Q: The target is a ubiquitin-like domain-containing protein from Lachnospiraceae: MENIIVTVTDEAGHFSYDIEVSTKLEMNKLLNDIVEALNGYNPELFLNALRYEVVCIRTNRIIGSGDTLEDAGIWNGDILVLKRKESTYE

The starting nanobody, numbered sequentially along its chain, is: QVQLVESGGGLVQAGGSLRLSCAASGRTLGIIDMAWFRQAPGKEREFVAAVRDDGSTNYADSVKGRFTISRDNAKNTVFLQMNSLKPEDTAVYYCAANTVYIRGRGGPIYYYWGQGTQVTVSS

A model of the two together, with the target as the first chain:
Amino acid sequence: MENIIVTVTDEAGHFSYDIEVSTKLEMNKLLNDIVEALNGYNPELFLNALRYEVVCIRTNRIIGSGDTLEDAGIWNGDILVLKRKESTYE
Amino acid sequence: QVQLVESGGGLVQAGGSLRLSCAASGRTLGIIDMAWFRQAPGKEREFVAAVRDDGSTNYADSVKGRFTISRDNAKNTVFLQMNSLKPEDTAVYYCAANTVYIRGRGGPIYYYWGQGTQVTVSS
Repeated sequence: MENIIVTVTDEAGHFSYDIEVSTKLEMNKLLNDIVEALNGYNPELFLNALRYEVVCIRTNRIIGSGDTLEDAGIWNGDILVLKRKESTYE
Repeated sequence: QVQLVESGGGLVQAGGSLRLSCAASGRTLGIIDMAWFRQAPGKEREFVAAVRDDGSTNYADSVKGRFTISRDNAKNTVFLQMNSLKPEDTAVYYCAANTVYIRGRGGPIYYYWGQGTQVTVSS
């Protein structure tokens, strides 16, 4: 099982955390785990996994909910941004 | 999505030994750490021991030399061998696991928890 270290941040730059995770989990499962871990680490965040999609800064692409970090070609040191999903008001 | 089930708790005389087991099931892919915590009545839950997927271990000072954590990755099972037990070790022991390791202060955060197993050490 391969683990990588990535940085997770929000769009506004309110937080930034280096995390170690498996590259083999589908993003929907991984995002839920990331959000739960971050909320436990800093309870003031109040993150909700359902409100976010994950964008890698280097590739400028959304990582699909059914894709793994391996599928998306994510490397150690990549920055993953929790971007709020597009509103239906647009 | 990860289920953790502890076993092996019970009543033991001071100076005795117990071996706790915790089996992980469900979506076990991505587990990095497995750990034991304990909580005595009226006290906060405290860290006891952890073992990473690479076999490296970490222990609370209060249990070093008496407790040994080990892990069977093929069975997704963690064990806690508790020797030289003291009345102060009386607690509910919880198995925990994480799939996200946050690097920084405060140590690892565990999202997945078992229901606990009671260990009672009598004088």

A: Every structure and binding outcome here comes from computation rather than experiment.

Q: Does the nanobody mutant with p.Leu29Ser and p.Arg103Asp retain less affinity than the starting design?

A: Yes, far less is predicted, and no reliable pose emerges. In the parent, Leu29 in CDR1 rests on target Lys24 and Leu25, while Arg103 in CDR3 lies against target Ile5 and Asp18. Serine may be too small and aspartate may repel Asp18, but their effects cannot be separated.

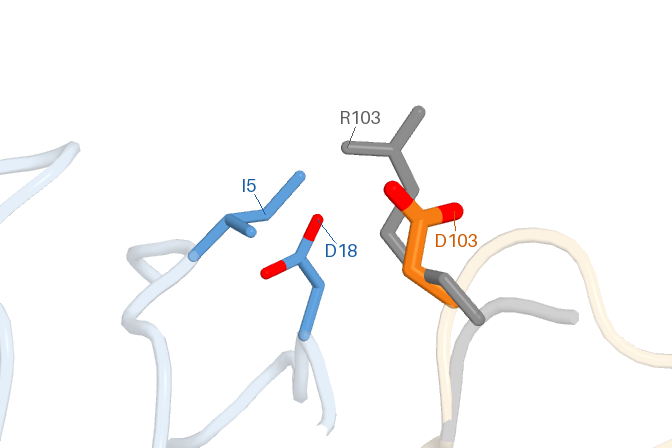
The p.Arg103Asp site, with the old side chain gray, the new one orange, and target Ile5 and Asp18 blue. In every panel, a dashed line is a polar contact in that particular model; some don't hold up in repeat predictions, and the text doesn't count them.

Q: Does p.Ile109Tyr favour binding or disfavour it?

A: It favours binding in the model, and this mutant becomes the parent. In CDR3, Ile109 meets only target Tyr41, whereas tyrosine also reaches Ala37 and Gly40. The broad ring probably covers this helical surface better.

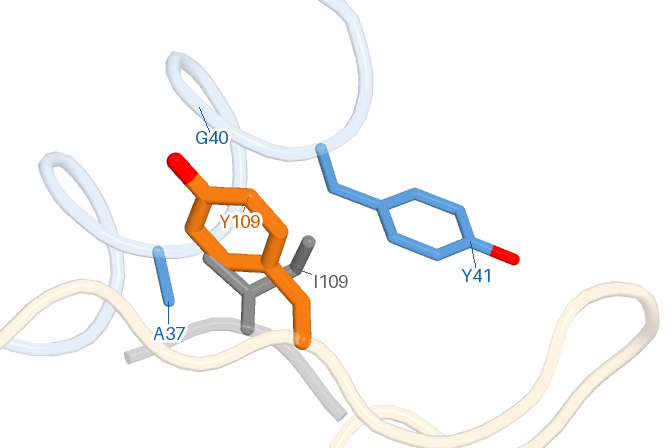
The p.Ile109Tyr site with target Ala37, Gly40 and Tyr41.

Q: Are p.Ile32Leu, p.Arg105Ile and p.Tyr112Phe together likely to harm binding?

A: No, they are predicted to be neutral, so the parent stays. Leu32 in CDR1 keeps target Glu20 and adds Val21. In CDR3, Ile105 replaces a backbone hydrogen bond to target Tyr41 with packing, and Ile102 picks up target Tyr17, but Phe112 lacks the hydroxyl to bond with target Asp33. Gains and losses may cancel.

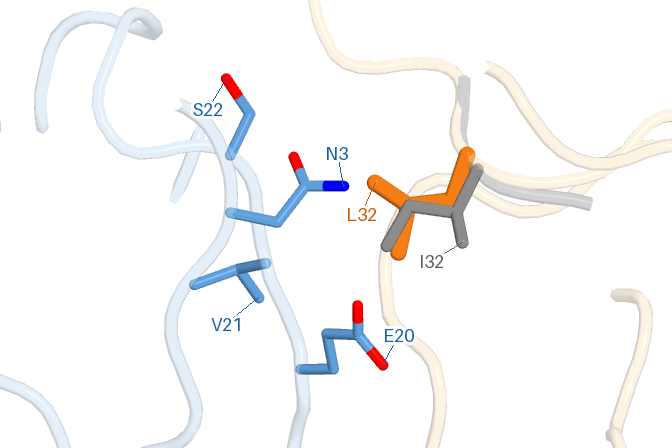
The p.Ile32Leu site with target Asn3, Glu20, Val21 and Ser22.

Q: What is the expected affinity change for p.Val100Pro with p.Tyr101Ser?

A: A large decrease, with no dependable pose. The parent's Val100 nestles among target Ile19, Val21, Asp33, Ile34 and Ala37, and its Tyr101 bonds backbone to backbone with target Glu20. Proline could distort this stretch of CDR3, though serine may contribute.

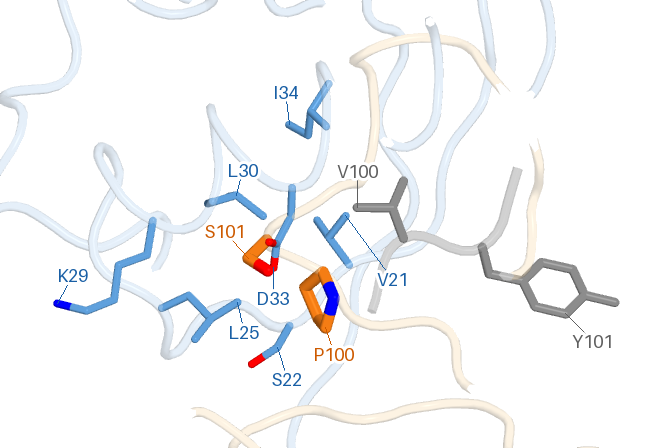
The p.Val100Pro and p.Tyr101Ser mutant laid onto the parent's pose, near target Val21, Asp33 and Ile34.

Q: How, does p.Ile32Lys change binding?

A: It sharply erodes predicted binding. Lysine keeps isoleucine's contact with target Glu20 and even adds a salt bridge, so the contacts do not explain the loss. Partly burying a charge may cost more than the bridge repays.

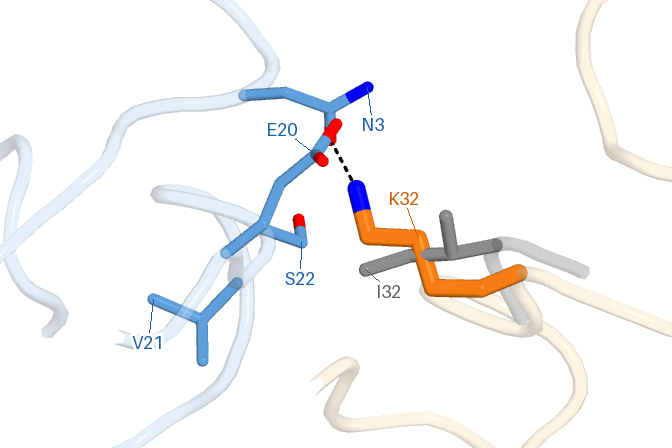
The p.Ile32Lys site with target Asn3, Glu20, Val21 and Ser22.

Q: Does the p.Tyr109Phe mutant retain less affinity than the parent?

A: No, it is predicted to retain about the same, and tyrosine stays. Phenylalanine loses target Ala37 but still covers Gly40 and Tyr41, suggesting that the ring matters more than the hydroxyl.

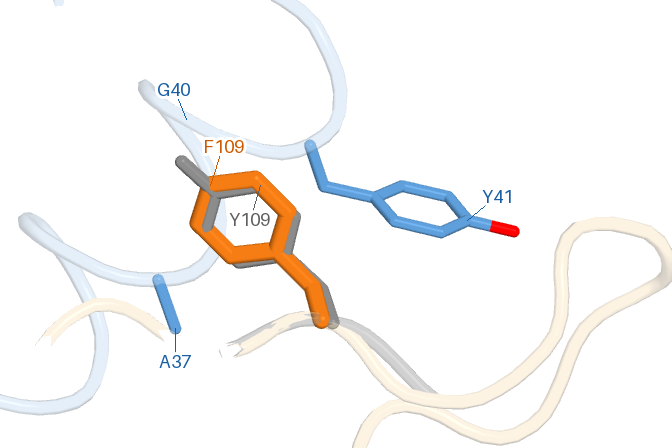
The p.Tyr109Phe site with target Ala37, Gly40 and Tyr41.

Q: Do p.Ile32Leu, p.Thr99Tyr and p.Tyr109Glu favour binding or disfavour it?

A: They strongly disfavour it in the model. Tyr99 in CDR3 trades threonine's hydrogen bond to target Asp33 for contact with target Leu25, which binder Leu29 loses. Glu109 only grazes the helix patch that the ring covers in the parent. These losses probably outweigh Leu32 reaching target Asn3.

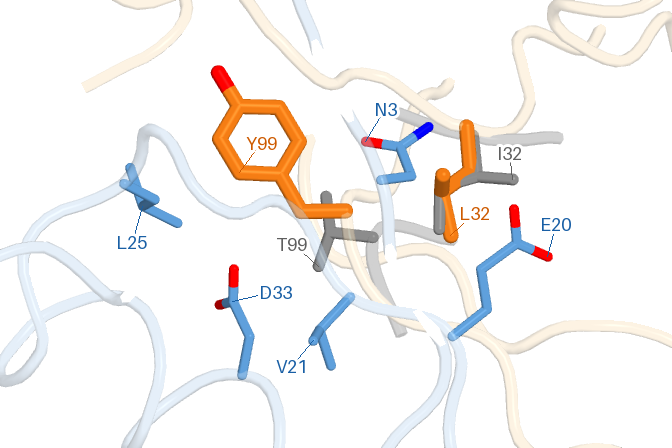
The p.Thr99Tyr and p.Ile32Leu sites with target Asn3, Glu20, Leu25 and Asp33.

Q: Are p.Ile102Tyr, p.Arg103Asn and p.Tyr111Lys likely to be harmful?

A: Yes, the prediction is severe harm and no settled pose. In the parent's CDR3, Ile102 fits against target Ala37, Leu38 and Tyr41, Arg103 against Ile5 and Asp18, and Tyr111 against Glu36 and Ala37. Tyrosine may be too bulky at 102, but any of the three could be responsible.

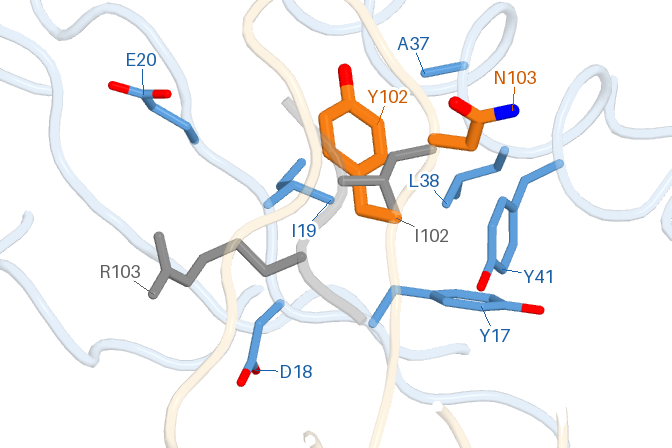
The p.Ile102Tyr and p.Arg103Asn sites with target Asp18, Ala37, Leu38 and Tyr41.

Q: What affinity change is expected for p.Arg52Ser with p.Val100Thr?

A: A steep decrease, and the pose becomes uncertain. Serine cannot reproduce the salt bridge from Arg52 in CDR2 to target Glu20, and threonine brings a hydroxyl into Val100's largely hydrophobic seat. Either could account for the drop.

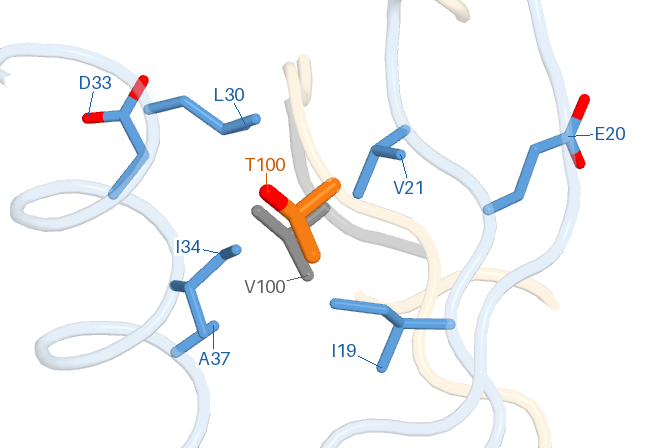
The p.Val100Thr site with target Ile19, Val21, Ile34 and Ala37.

Q: How does p.Tyr101Phe change binding?

A: It leaves predicted binding about as is, and the parent is kept. Both residues hydrogen-bond to target Glu20 through the backbone, so the hydroxyl seems dispensable.

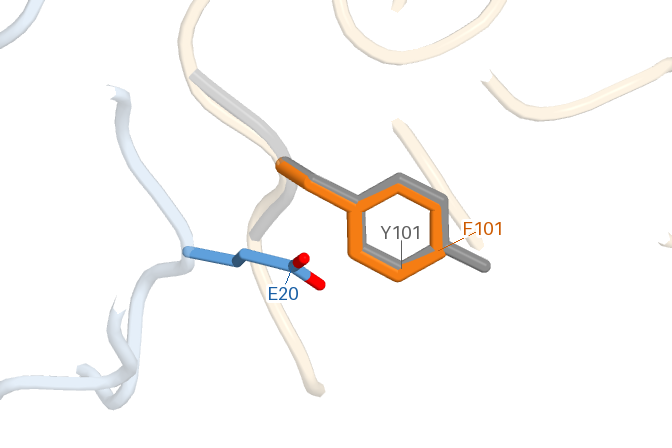
The p.Tyr101Phe site with target Glu20.

Q: Does the mutant with p.Arg103Leu and p.Tyr111Leu retain less affinity?

A: No, it is predicted to hold more, and it becomes the parent. Leu103 preserves the packing against target Ile5 and Asp18 and the backbone bond to Asp18. Leu111 keeps target Glu36 and exchanges Ala37 for Asp33, while binder Ile32 gains target Val21. Leucine may suit the hydrophobic Ile5 better than arginine does, although neither mutation is tested alone.

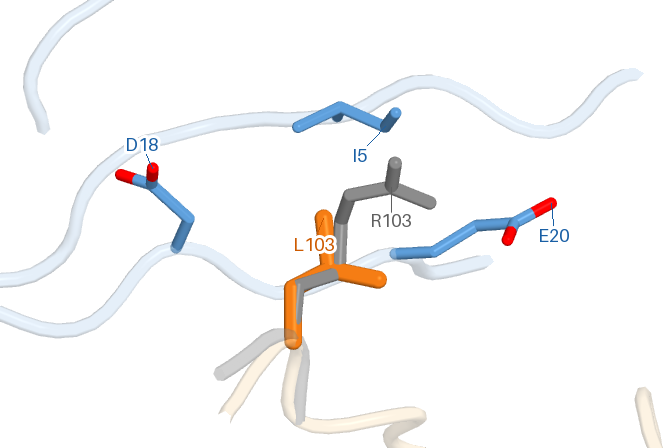
The p.Arg103Leu site with target Ile5, Asp18 and Glu20.

Q: Do p.Tyr101Pro and p.Gly106Lys favour binding or disfavour it?

A: They heavily disfavour modelled binding, leaving no credible pose. Proline has no amide hydrogen and may disrupt Tyr101's backbone pairing with target Glu20. Binder Gly106 only brushes target Tyr41, but its flexibility could matter to CDR3.

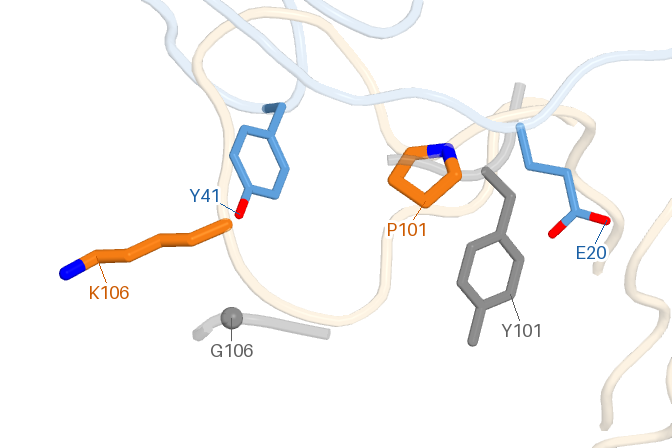
The p.Tyr101Pro and p.Gly106Lys mutant laid onto the parent's pose, with target Glu20 and Tyr41.

Q: Are p.Thr99Ile, p.Val100His and p.Tyr112Ile likely to hurt binding?

A: Yes, they are predicted to be very harmful, and the nanobody cannot be placed reliably. The isoleucines remove the hydroxyls that bond to target Asp33, and histidine is probably too large and polar for valine's place between strand and helix.

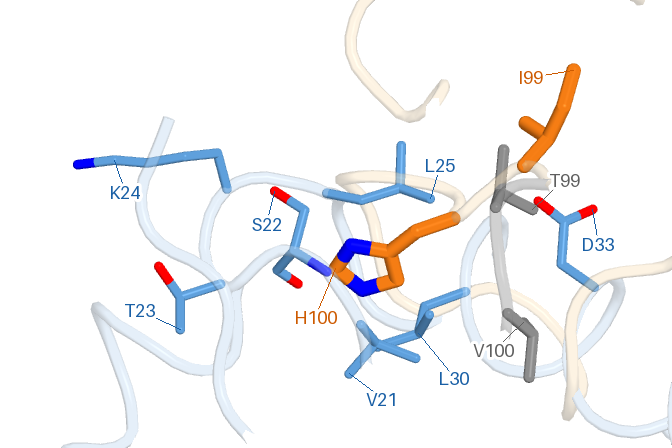
The p.Val100His and p.Thr99Ile sites laid onto the parent's pose, near target Val21, Leu25 and Asp33.

Q: What is the expected affinity change for p.Thr99Arg, p.Arg105Ile and p.Leu111Tyr?

A: An increase, making this mutant the parent. Arg99 replaces threonine's hydrogen bond to target Asp33 with a salt bridge and also lies along target Leu25. Ile105 packs against target Tyr41, which Arg105 by now scarcely reaches. The restored Tyr111 keeps target Glu36 but not Asp33.

Elsewhere, binder Ile32 gains target Asn3, and Tyr109 bonds to the backbone of target Gly40 while leaving Ala37. Binder Arg27 loses target Leu25, and Tyr112 its bond to target Asp33. The new salt bridge is a plausible cause of the gain, but it is not isolated.

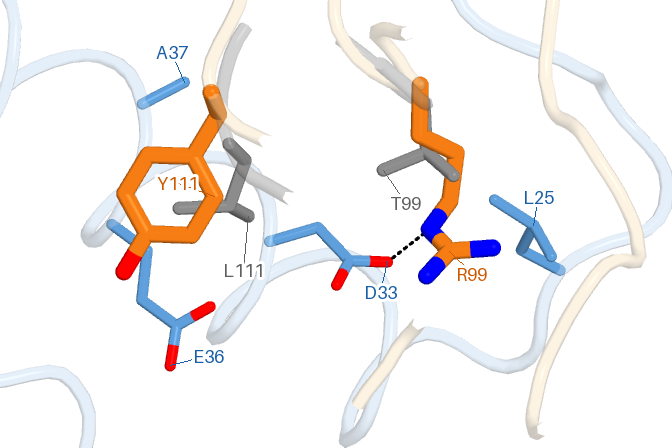
The p.Thr99Arg and p.Leu111Tyr sites with target Leu25, Asp33, Glu36 and Ala37.

Q: How do p.Gly30Glu, p.Arg99Lys and p.Leu103Ser change binding?

A: They greatly erode predicted binding, and no clear pose remains. Glutamate adds bulk and charge where Gly30 in CDR1 skims target Ser22 and Leu25. Lysine may not reproduce arginine's bridge to target Asp33, and serine offers little surface to target Ile5.

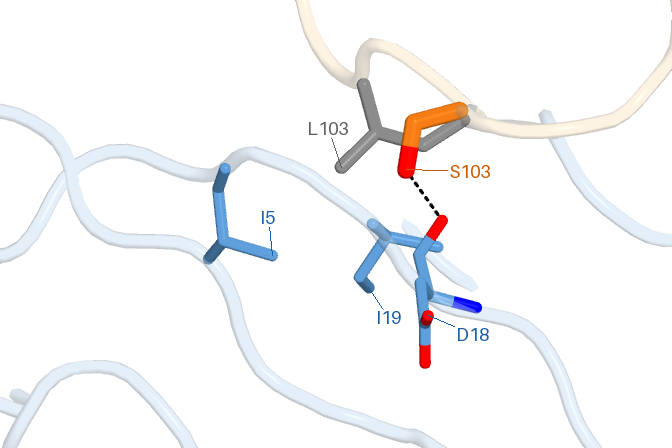
The p.Leu103Ser site with target Ile5, Asp18 and Ile19.

Q: Does the mutant with p.Leu29Ile and p.Asp33Thr retain less affinity?

A: Yes, it is predicted to retain less. Ile29 still meets target Lys24 and Leu25, and the binder's own residue 33, in CDR1, has no stable target contact before or after. However, binder Ile32 loses target Asn3 and Val21, which suggests that the loop rearranges.

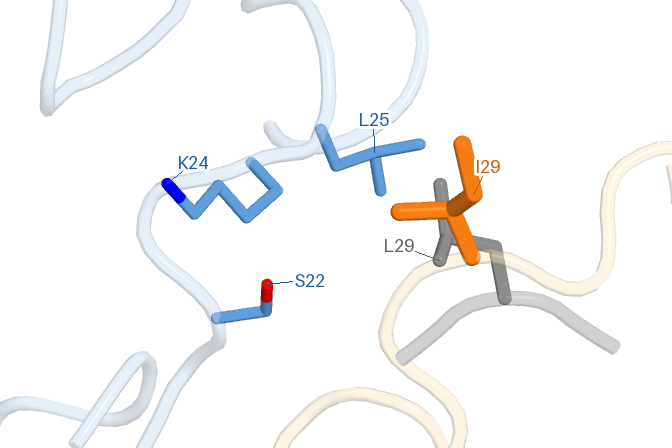
The p.Leu29Ile site with target Ser22, Lys24 and Leu25.

Q: Does p.Leu29Ile alone favour binding or disfavour it?

A: It strongly disfavours it in the model, with no trustworthy pose. Branching next to the backbone may fit poorly where leucine meets target Lys24 and Leu25. The contacts do not explain why the loss is milder alongside p.Asp33Thr.

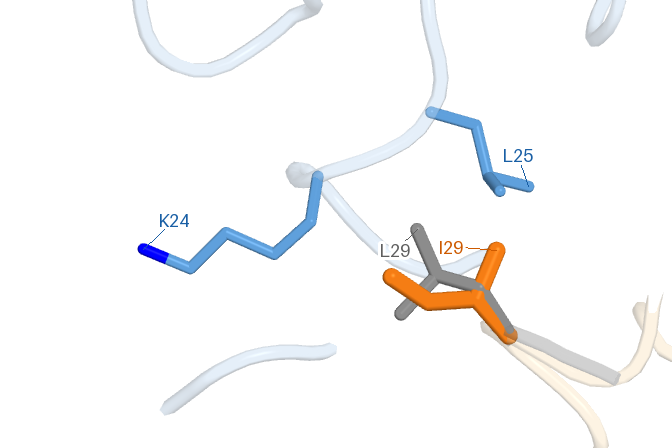
The p.Leu29Ile mutant laid onto the parent's pose, with target Lys24 and Leu25.

Q: Are p.Ile32Leu and p.Leu103Phe likely to be harmful?

A: Yes, a large loss is predicted. Phe103 keeps leucine's contacts and adds target Ile19 and Glu20, but the pose shifts. Leu32 loses target Asn3 and Val21, Arg27 its salt bridge to target Asp33, and Tyr109 its bond to target Gly40. The larger ring may lever the nanobody out of place, though Leu32 could share the blame.

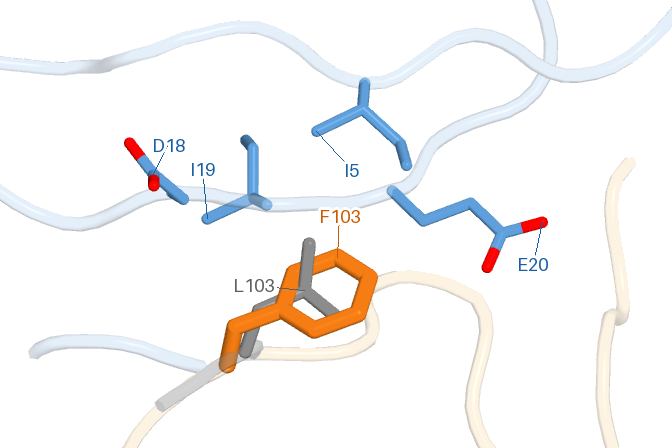
The p.Leu103Phe site with target Ile5, Asp18, Ile19 and Glu20.

Q: What affinity change is expected for p.Arg52Leu with p.Arg99Lys?

A: A large decrease. Leu52 gives up the salt bridge to target Glu20, and Lys99 leaves target Leu25 and Asp33 for a glancing touch on Glu20. Binder Arg27 also loses target Lys29, and Ile32 loses target Asn3 and Val21. The lost charge pairs probably help to anchor the pose.

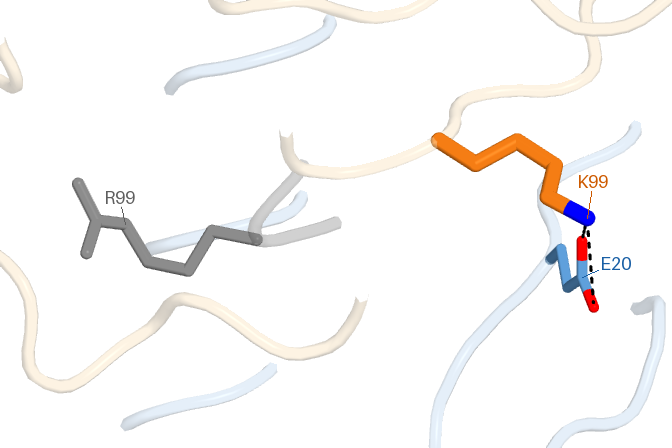
The p.Arg99Lys site with target Glu20, the parent laid onto the mutant's pose.

Q: Which design comes out best overall?

A: The one carrying p.Thr99Arg, p.Arg103Leu, p.Arg105Ile and p.Ile109Tyr, which has a confidently modelled interface and is predicted to bind far better than the start: QVQLVESGGGLVQAGGSLRLSCAASGRTLGIIDMAWFRQAPGKEREFVAAVRDDGSTNYADSVKGRFTISRDNAKNTVFLQMNSLKPEDTAVYYCAANRVYILGIGGPYYYYWGQGTQVTVSS

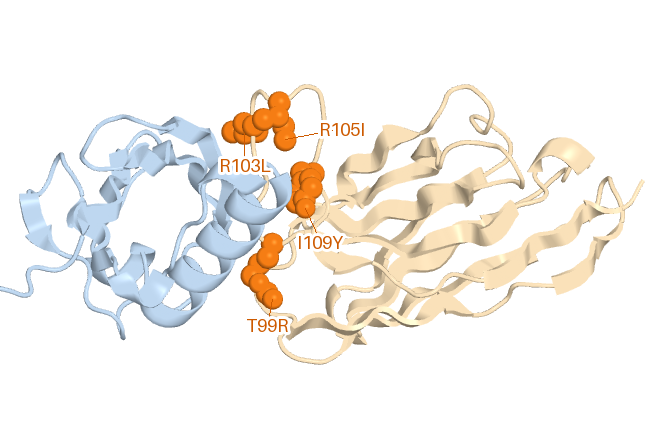
The whole complex, with the target pale blue, the binder pale orange and the side chains that differ from the start as orange spheres.

Q: What does this target want from a binder?

A: The predictions favour a CDR3 whose backbone at 101 and 103 pairs with the target strand at Glu20 and Asp18. Around that pairing they favour compact hydrophobic side chains: Val100 between strand and helix, Ile102 and Ile105 against target Tyr41, and Leu103 against target Ile5. An aromatic ring at 109 is the only gain traced to a single mutation. They also favour arginines facing the target's acids, with Arg52 at Glu20 and Arg27 and Arg99 at Asp33, and keeping Leu29 and Ile32 in CDR1.

The tyrosine hydroxyls at 101 and 109 appear optional, while isoleucine at 29 and lysine at 32 are each disfavoured alone. Less certainly, because the evidence comes from combined mutations, the predictions argue against proline at 100 or 101, polar residues at 100, small polar residues or a bulky ring at 103, and replacing Arg52 or Arg99.